# Antibody substitutions at the surface of a HicA family toxin

A proline, set in a loop between an arginine and a threonine, is the landmark of this binding site, which also takes in neighbouring strands and a helical surface. The target is a bacterial HicA family toxin from a type II toxin-antitoxin system, and the binder is an antibody Fv. All structures and binding outcomes here are computed predictions, not measurements.

Target sequence: MGRLGNVSGKRAVNAFKKLGYQIARQTGSHIILRHQNRPTLTIPNHKELAPGLLRAIISQAGLNVTDFIKNL

Starting design: VH: EVQLVESGGGVVQPGGSLRLSCAASGFTFSDYFMHWVRQAPGKGLEWVSVINDGGGFTYYADSVKGRFSISRDDSKNSLYLQMNSLRTEDTALYYCAKMDDLDIPSELSLAYYMDVWGQGTTVTVSS VL: QSVLTQPPSASGTPGQRVTISCSGSSSLIDVFGVNWYQQLPGTAPKLLIYSSSYRASGVPDRFSGSKSGTSASLAISGLQSEDEADYYCAAVLPLYRWVFGGGTKLTVL

The two are predicted to dock like this:
Amino acid sequence: MGRLGNVSGKRAVNAFKKLGYQIARQTGSHIILRHQNRPTLTIPNHKELAPGLLRAIISQAGLNVTDFIKNL
Amino acid sequence: EVQLVESGGGVVQPGGSLRLSCAASGFTFSDYFMHWVRQAPGKGLEWVSVINDGGGFTYYADSVKGRFSISRDDSKNSLYLQMNSLRTEDTALYYCAKMDDLDIPSELSLAYYMDVWGQGTTVTVSS
Amino acid sequence: QSVLTQPPSASGTPGQRVTISCSGSSSLIDVFGVNWYQQLPGTAPKLLIYSSSYRASGVPDRFSGSKSGTSASLAISGLQSEDEADYYCAAVLPLYRWVFGGGTKLTVL
């Protein structure tokens, strides 16, 4: 339920990759993820993402939090 | 200089079709989400559709789903809106808009905004 | 569908401070805030404020934005005749959809 704590940008990227995303490019501060039919995501490359931001990114992908957590 | 220029508007009867174009210049068009936003005469702004960078994701306002199709050709720096089964309530000035994002490190957050808009192209649907 | 509510009109005299409210609910407003757009007569919208309180490049500092709870506010201090325009708040929704407020027509008396 509140299990989006302590998720790094890299860990979030790995979870999104299991959900069909691929890294399209990386900048110093961001990782850009692309999907065949879901919107491109921008993931801040931080050691920890704020849970509210991560929840918002999951919703921008059209995913639910439960499915995302299964892939952490 | 970053520019967006819409074209292809005109007058059509209900049930007709139009294809709008938006020519982009001054930025790497292929890197950005693009939107269509319309404004009926004397009314406010209404979001119509989005396409992501690369074109693999599209989404539509409920009022136009199944009738409108957004597309892009990155080799031509062009965005398109195919409008079918037009209705009188589709009468509006149609803008294309570039969406950007920005890291806000002080808040550990992101911002999204439409930073560049075209001048619009007018679509009139009347019998 | 999400709705952003703005007063239909506002007015002030030159030099005064005017505020325009924007209220609505959406989970992403808590994270991404709202944007403010200015539309001068006969022109395209222009970005003024993003993420509720950050001024876009080139926007004078007499324009400011704030957020409190479910409301956002645009303030214009030192009101000038060229500020007469329509003002829209906007918010991003899931799947990169957008919603715009109904707009506020600002008259400078």

Residues are numbered sequentially along each chain, not by an antibody convention. At the outset, the heavy chain meets the target's Pro39 loop and nearby strand residues, while the light chain spans that loop and the helical surface from Leu53 to Gln60. Each trial modifies the working design, the best so far, and is compared with it.

## 1. Heavy-chain Asp53 to Asn and light-chain Leu93 to Tyr

Predicted affinity after heavy-chain Asp53 to Asn and light-chain Leu93 to Tyr stands far below that of the working design. Asp53, in CDR-H2, forms a salt bridge with target Arg34 and a hydrogen bond with Thr40, while Leu93, in CDR-L3, only grazes target Gln60. The variant cannot be placed reliably on the toxin. Asparagine lacks the charge for the salt bridge and tyrosine adds bulk, so either could be responsible.

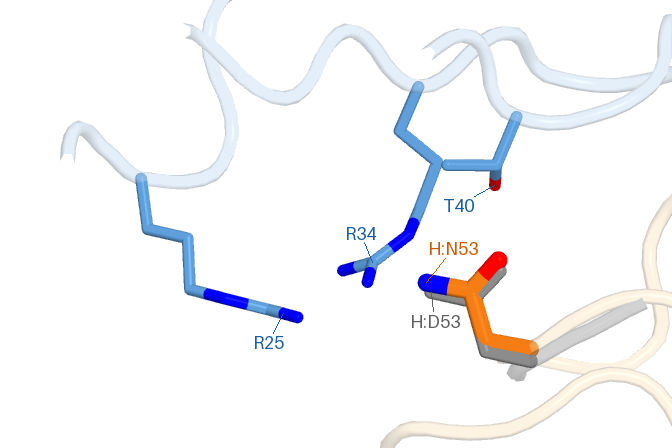
Heavy-chain Asp53 to Asn, laid onto the earlier pose near target Arg25, Arg34 and Thr40, with the old side chain gray, the new one orange and the target's residues blue. Here and below, any dashes link polar atoms that lie close in one sampled model; the text counts only contacts that most of the models share.

## 2. Light-chain Leu95 to Gly

Light-chain Leu95 to Gly is predicted to be strongly affinity-reducing. This CDR-L3 leucine lies against target Pro39 and Gly62, and its backbone hydrogen-bonds to Gln60. With glycine, no dependable complex emerges. Removing the side chain probably leaves a gap and loosens the loop that presents that backbone.

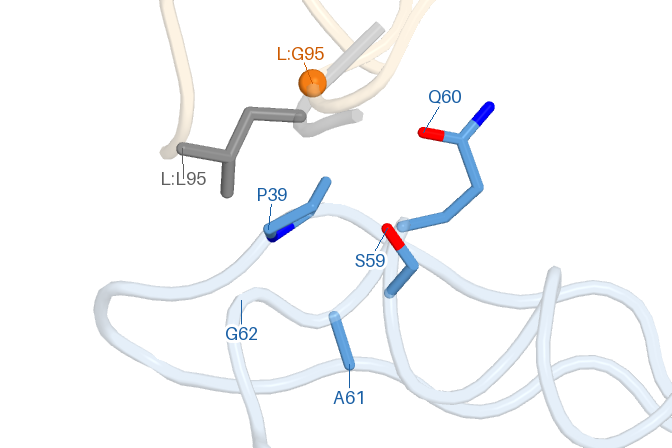
Light-chain Leu95 to Gly, with target Pro39 and Ser59 through Gly62.

## 3. Light-chain Leu93 to Gly

Changing light-chain Leu93 to Gly greatly hurts modelled binding. Both residues merely brush target Gln60, but the neighbours shift. Light-chain Phe32 gains packing on Gln60, whereas Leu28 leaves target Ala56 and Leu95 loses its backbone bond to Gln60. Leu93 may therefore support the light-chain loops despite making little contact itself.

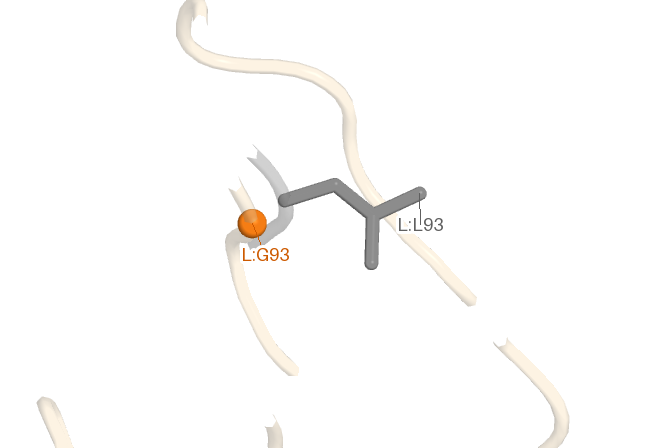
Light-chain Leu93 to Gly, with no target residue close enough to be drawn.

## 4. Heavy-chain Phe57 to Glu

With heavy-chain Phe57 to Glu, predicted binding goes down sharply. The CDR-H2 ring rests along target Asn37, Arg38 and Pro39. Glutamate keeps only Pro39 of these and hydrogen-bonds to Thr40, while heavy-chain Asp31 and Asp53 gain polar contacts with target Arg25. However, heavy-chain Phe33 leaves Pro39, and Asp53 and Asp101 lose their hydrogen bonds to target Thr40 and Thr42, respectively. The new polar contacts apparently cannot replace a broad ring covering the loop.

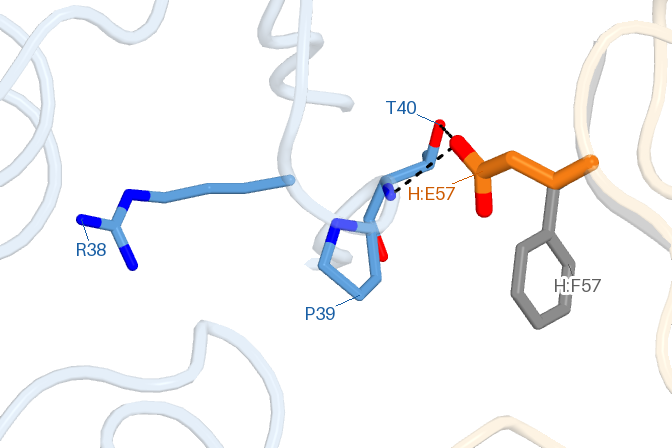
Heavy-chain Phe57 to Glu near target Arg38, Pro39 and Thr40, with the old binder laid onto the new pose.

## 5. Heavy-chain Asn52 to Tyr and Ser109 to Met

In silico, heavy-chain Asn52 to Tyr with Ser109 to Met should lower affinity substantially. Asn52, in CDR-H2, hydrogen-bonds to target Thr40, and Ser109, in CDR-H3, just reaches target Leu53. The variant has no convincing bound arrangement. Both replacements are larger and might crowd the interface, but their effects cannot be separated.

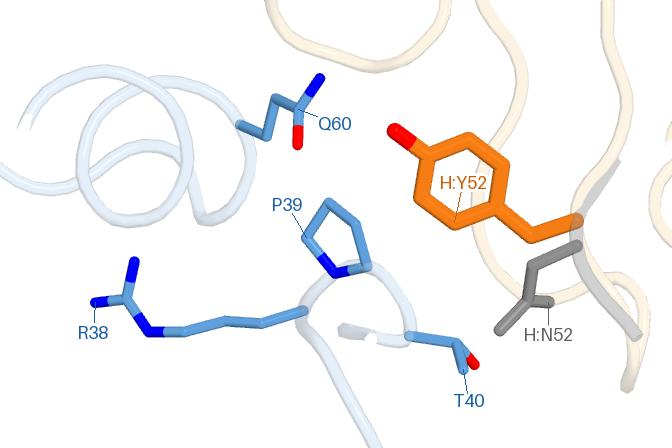
Heavy-chain Asn52 to Tyr, with target Arg38, Pro39, Thr40 and Gln60.

## 6. Light-chain Leu95 to Tyr

Computed affinity after light-chain Leu95 to Tyr falls below that of the working design, though less steeply than with glycine. Tyrosine keeps the backbone bond to target Gln60 and the packing on Gly62, but gives up Pro39. Gains elsewhere, including a hydrogen bond from heavy-chain Asp103 to target His46, do not compensate. The position seems to need some bulk, with leucine's branched shape fitting better than a flat ring.

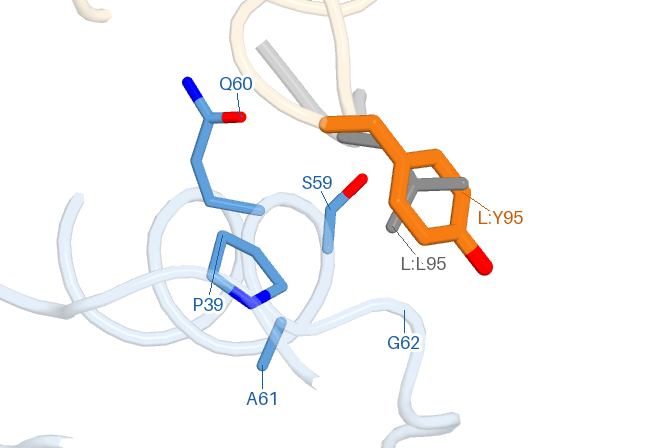
Light-chain Leu95 to Tyr, with target Pro39 and Ser59 through Gly62.

## 7. Heavy-chain Asp31 to Thr and Gly54 to Asn

Together, heavy-chain Asp31 to Thr and Gly54 to Asn are predicted to be affinity-enhancing. In CDR-H1, threonine packs against target Arg25, which aspartate only skims. In CDR-H2, asparagine lightly touches target Arg34 and His35, where glycine has no lasting contact. Heavy-chain Asp101 also settles against target Thr42. Modest additions at the rim may improve the fit, although neither substitution can be credited alone. Both are carried forward into the working design.

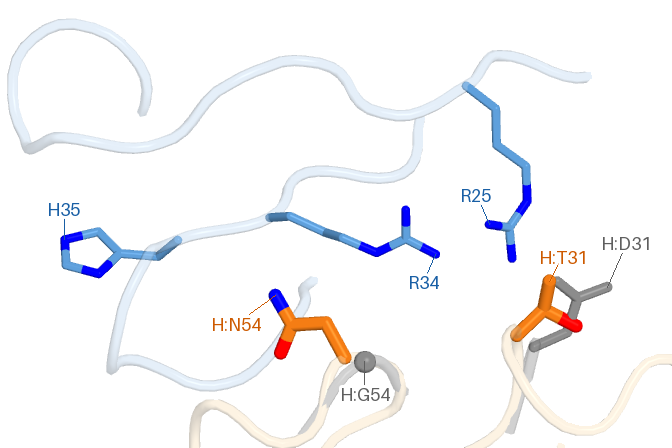
Heavy-chain Asp31 to Thr and Gly54 to Asn, with target Arg25, Arg34 and His35.

## 8. Heavy-chain Phe57 to Asp and Tyr112 to Phe

Combining heavy-chain Phe57 to Asp with Tyr112 to Phe badly hurts predicted binding. Aspartate keeps target Pro39 and hydrogen-bonds to Thr40, but loses the ring's contact with Arg38. Position 112, in CDR-H3, loses its faint touch on target Gln60. Heavy-chain Asp53 gains a salt bridge to target Arg25 but drops its bond to Thr40, and Phe33 comes away from Pro39 and Thr40. The resemblance to trial 4 suggests that an acid at position 57 unsettles the grip on this loop, though Phe112 may contribute.

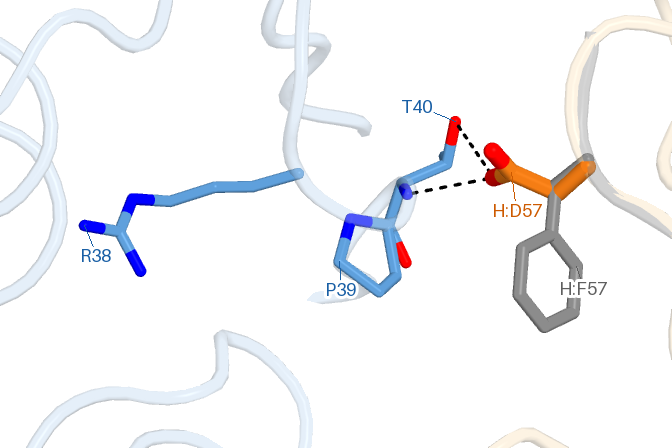
Heavy-chain Phe57 to Asp near target Arg38, Pro39 and Thr40, with the old binder laid onto the new pose.

## 9. Heavy-chain Phe33 to Glu

For heavy-chain Phe33 to Glu, modelled binding drops steeply. The CDR-H1 ring covers target Pro39 and Thr40, whereas glutamate scarcely reaches Thr40. New contacts from heavy-chain Phe57 to target Asn37 and from the light-chain Leu93 backbone to Gln60 do not make up the difference. Aromatic rings pack well on proline, and a flexible, charged side chain is probably a poor substitute.

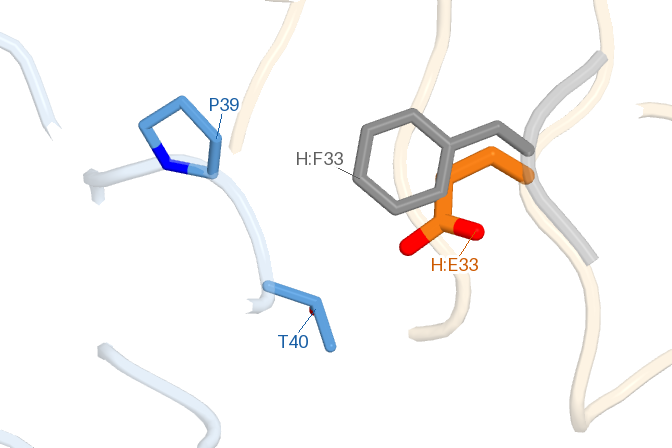
Heavy-chain Phe33 to Glu, with target Pro39 and Thr40.

## 10. Heavy-chain Asn52 to Ile and light-chain Leu28 to Thr

In silico, heavy-chain Asn52 to Ile with light-chain Leu28 to Thr should weaken affinity considerably. Asn52 sits only loosely against target Arg38, Pro39 and Thr40 in the working design. Isoleucine packs on Pro39, but heavy-chain Phe33 loses that contact and Asp101 stops packing on target Thr42. In CDR-L1, the shorter threonine no longer holds target Ala56 as Leu28 does. Displacement of Phe33, lost helix coverage, or both could explain the result.

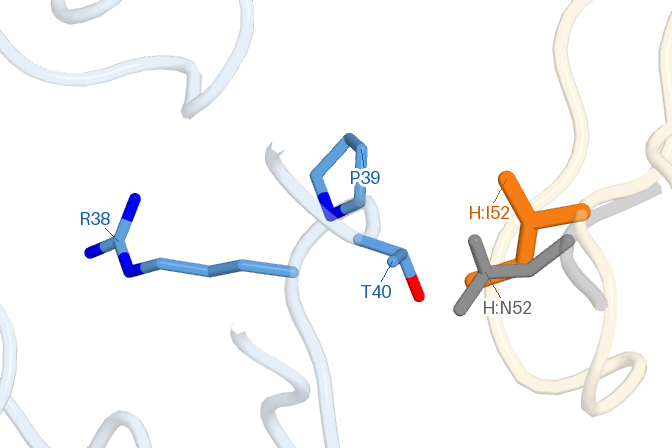
Heavy-chain Asn52 to Ile, with target Arg38, Pro39 and Thr40.

## 11. Heavy-chain Asp103 to Ser and light-chain Pro94 to Phe

Expected affinity after heavy-chain Asp103 to Ser and light-chain Pro94 to Phe lies far below that of the working design. In CDR-H3, serine trades the aspartate's hydrogen bond to target His46 for glancing contacts. In CDR-L3, phenylalanine keeps the proline's packing on target Ser59 and adds Ala56, but light-chain Val31 and Phe32 lose target Gly52 and Leu53, respectively. Heavy-chain Asn54 gains a bond to the target His35 backbone. The new ring may push CDR-L1 off the helix, though the lost His46 bond could matter as much.

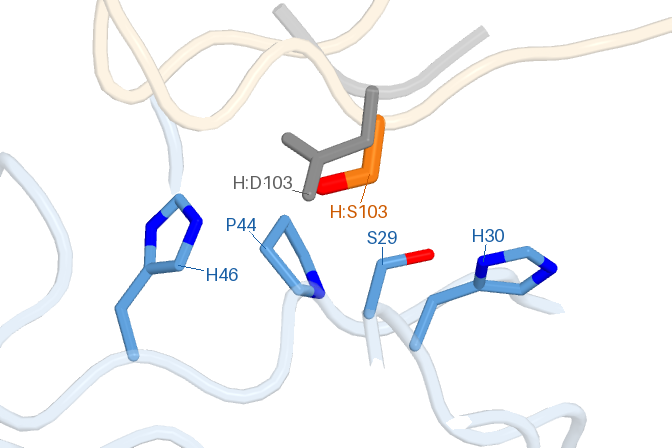
Heavy-chain Asp103 to Ser, with target Ser29, His30, Pro44 and His46.

## 12. Heavy-chain Asn52 to His and Gly56 to Met

The pairing of heavy-chain Asn52 to His and Gly56 to Met is predicted to be severely affinity-reducing. The original CDR-H2 residues lie lightly against the target loop, Asn52 at Arg38 through Thr40 and Gly56 at Gln36 and Asn37. No trustworthy complex is obtained for the variant. Space here may be tight, or the turn may need glycine's flexibility. Since Asn52 is never replaced alone, its own role remains uncertain.

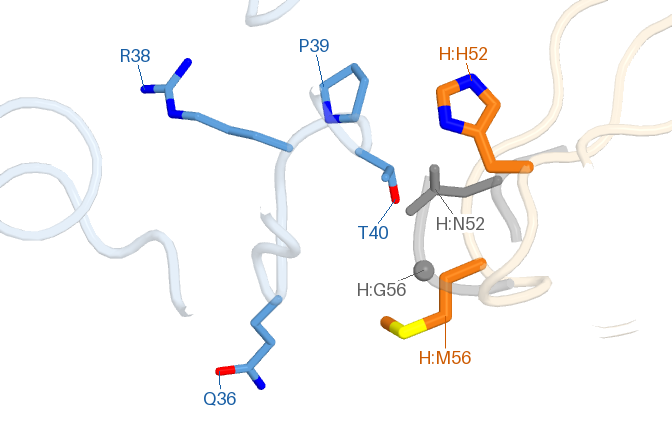
Heavy-chain Asn52 to His and Gly56 to Met, with target Gln36, Arg38, Pro39 and Thr40.

## 13. Heavy-chain Tyr112 to Pro and light-chain Pro94 to Gln

Heavy-chain Tyr112 to Pro together with light-chain Pro94 to Gln does great harm to computed binding. Tyr112 grazes target Gln60 and Pro94 rests on Ser59, but the variant's position on the toxin is unresolved. Proline restricts the backbone, so adding one to CDR-H3 or removing one from CDR-L3 could reshape either loop.

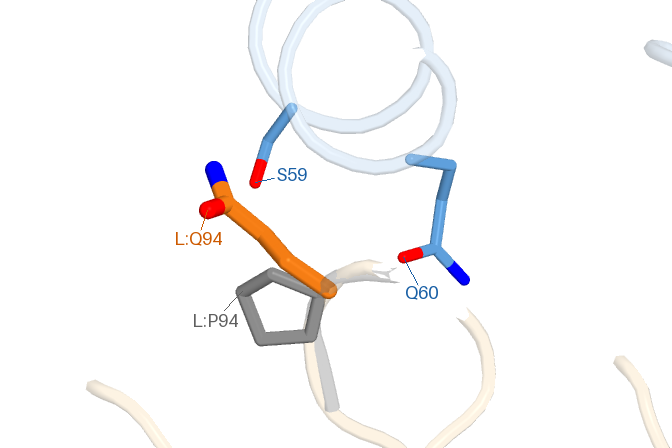
Light-chain Pro94 to Gln, laid onto the earlier pose near target Ser59 and Gln60.

## 14. Light-chain Ser27 to Val

With light-chain Ser27 to Val, predicted binding stays about where it is. Neither residue makes sustained contact with the target, which probably explains why this CDR-L1 position tolerates the change. The working design keeps serine.

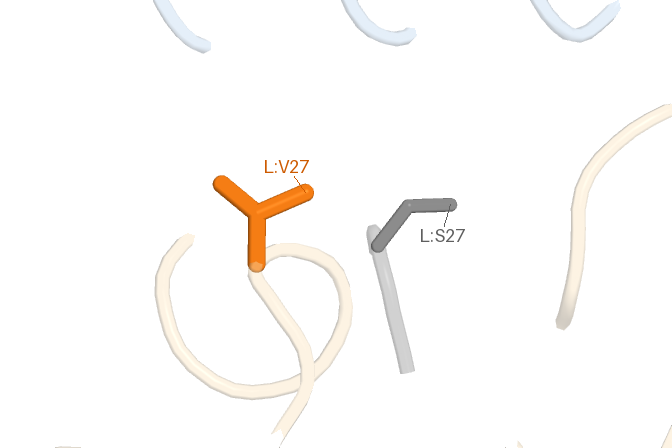
Light-chain Ser27 to Val, with no target residue close enough to be drawn.

## 15. Light-chain Tyr96 to Phe

In silico, light-chain Tyr96 to Phe should raise affinity for the target. Both CDR-L3 rings pack against target Pro39 and Gln60, but phenylalanine lacks the hydrogen bond to the Thr40 backbone. The contacts alone do not explain the gain, though burying the hydroxyl may cost more than its bond returns. The substitution is carried forward.

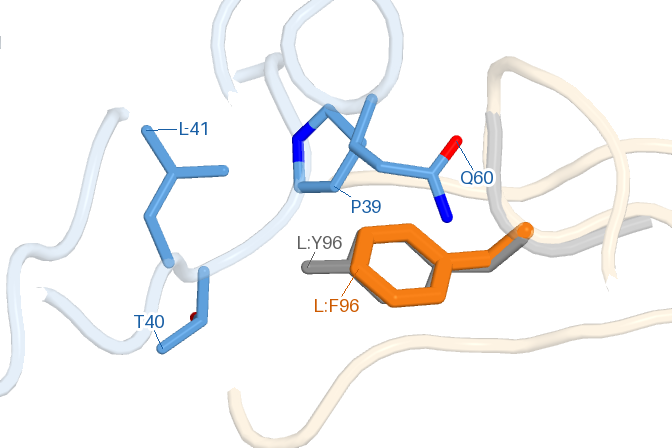
Light-chain Tyr96 to Phe, with target Pro39, Thr40, Leu41 and Gln60.

## What the target asks of a binder

The best design combines heavy-chain Asp31 to Thr and Gly54 to Asn with light-chain Tyr96 to Phe. Its interface is modelled with confidence, and its predicted binding is far better than that of the starting design.

Final design: VH: EVQLVESGGGVVQPGGSLRLSCAASGFTFSTYFMHWVRQAPGKGLEWVSVINDNGGFTYYADSVKGRFSISRDDSKNSLYLQMNSLRTEDTALYYCAKMDDLDIPSELSLAYYMDVWGQGTTVTVSS VL: QSVLTQPPSASGTPGQRVTISCSGSSSLIDVFGVNWYQQLPGTAPKLLIYSSSYRASGVPDRFSGSKSGTSASLAISGLQSEDEADYYCAAVLPLFRWVFGGGTKLTVL

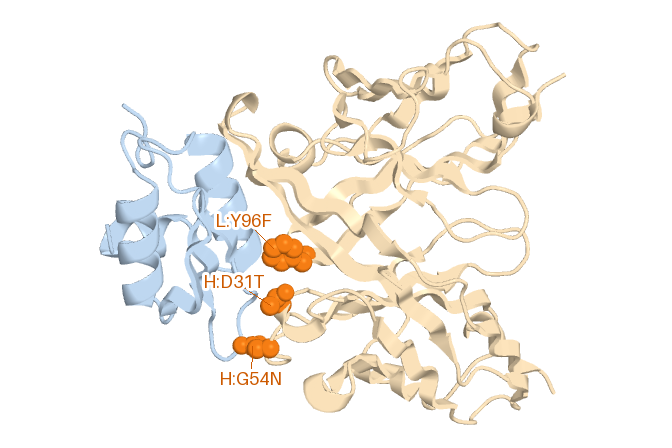
The final complex, with the target pale blue, the binder pale orange and the side chains that differ from the start as orange spheres.

The predictions favor aromatic rings around target Pro39, supplied by phenylalanines at heavy-chain positions 33 and 57 and light-chain position 96. Polar heavy-chain residues flank this core: Asp53 pairs with target Arg34 and Thr40, Asp101 bonds to Thr42, and Asn52 and Asn54 bond to the backbone of Arg38 and His35. Threonine at heavy-chain position 31 is favored together with Asn54, although none of these polar residues is tested alone.

The rest of the modelled interface is largely nonpolar. Heavy-chain Leu108 meets target His46, and Leu110 spans Thr42, Pro44, Leu53 and Ile57. Light-chain Leu28, Val31 and Phe32 cover the helix around target Ala56, while Leu95 holds Gln60 and Gly62, apparently supported by Leu93.

The predictions disfavor acids in place of the heavy-chain rings, glycine at light-chain position 93 or 95, and tyrosine at 95. Less certainly, since the evidence comes from paired substitutions, they argue against adding bulk at heavy-chain position 52 or 56 and against replacing light-chain Pro94. Overall, they favor preserving the packing around the target's proline loop over adding hydrogen bonds to it.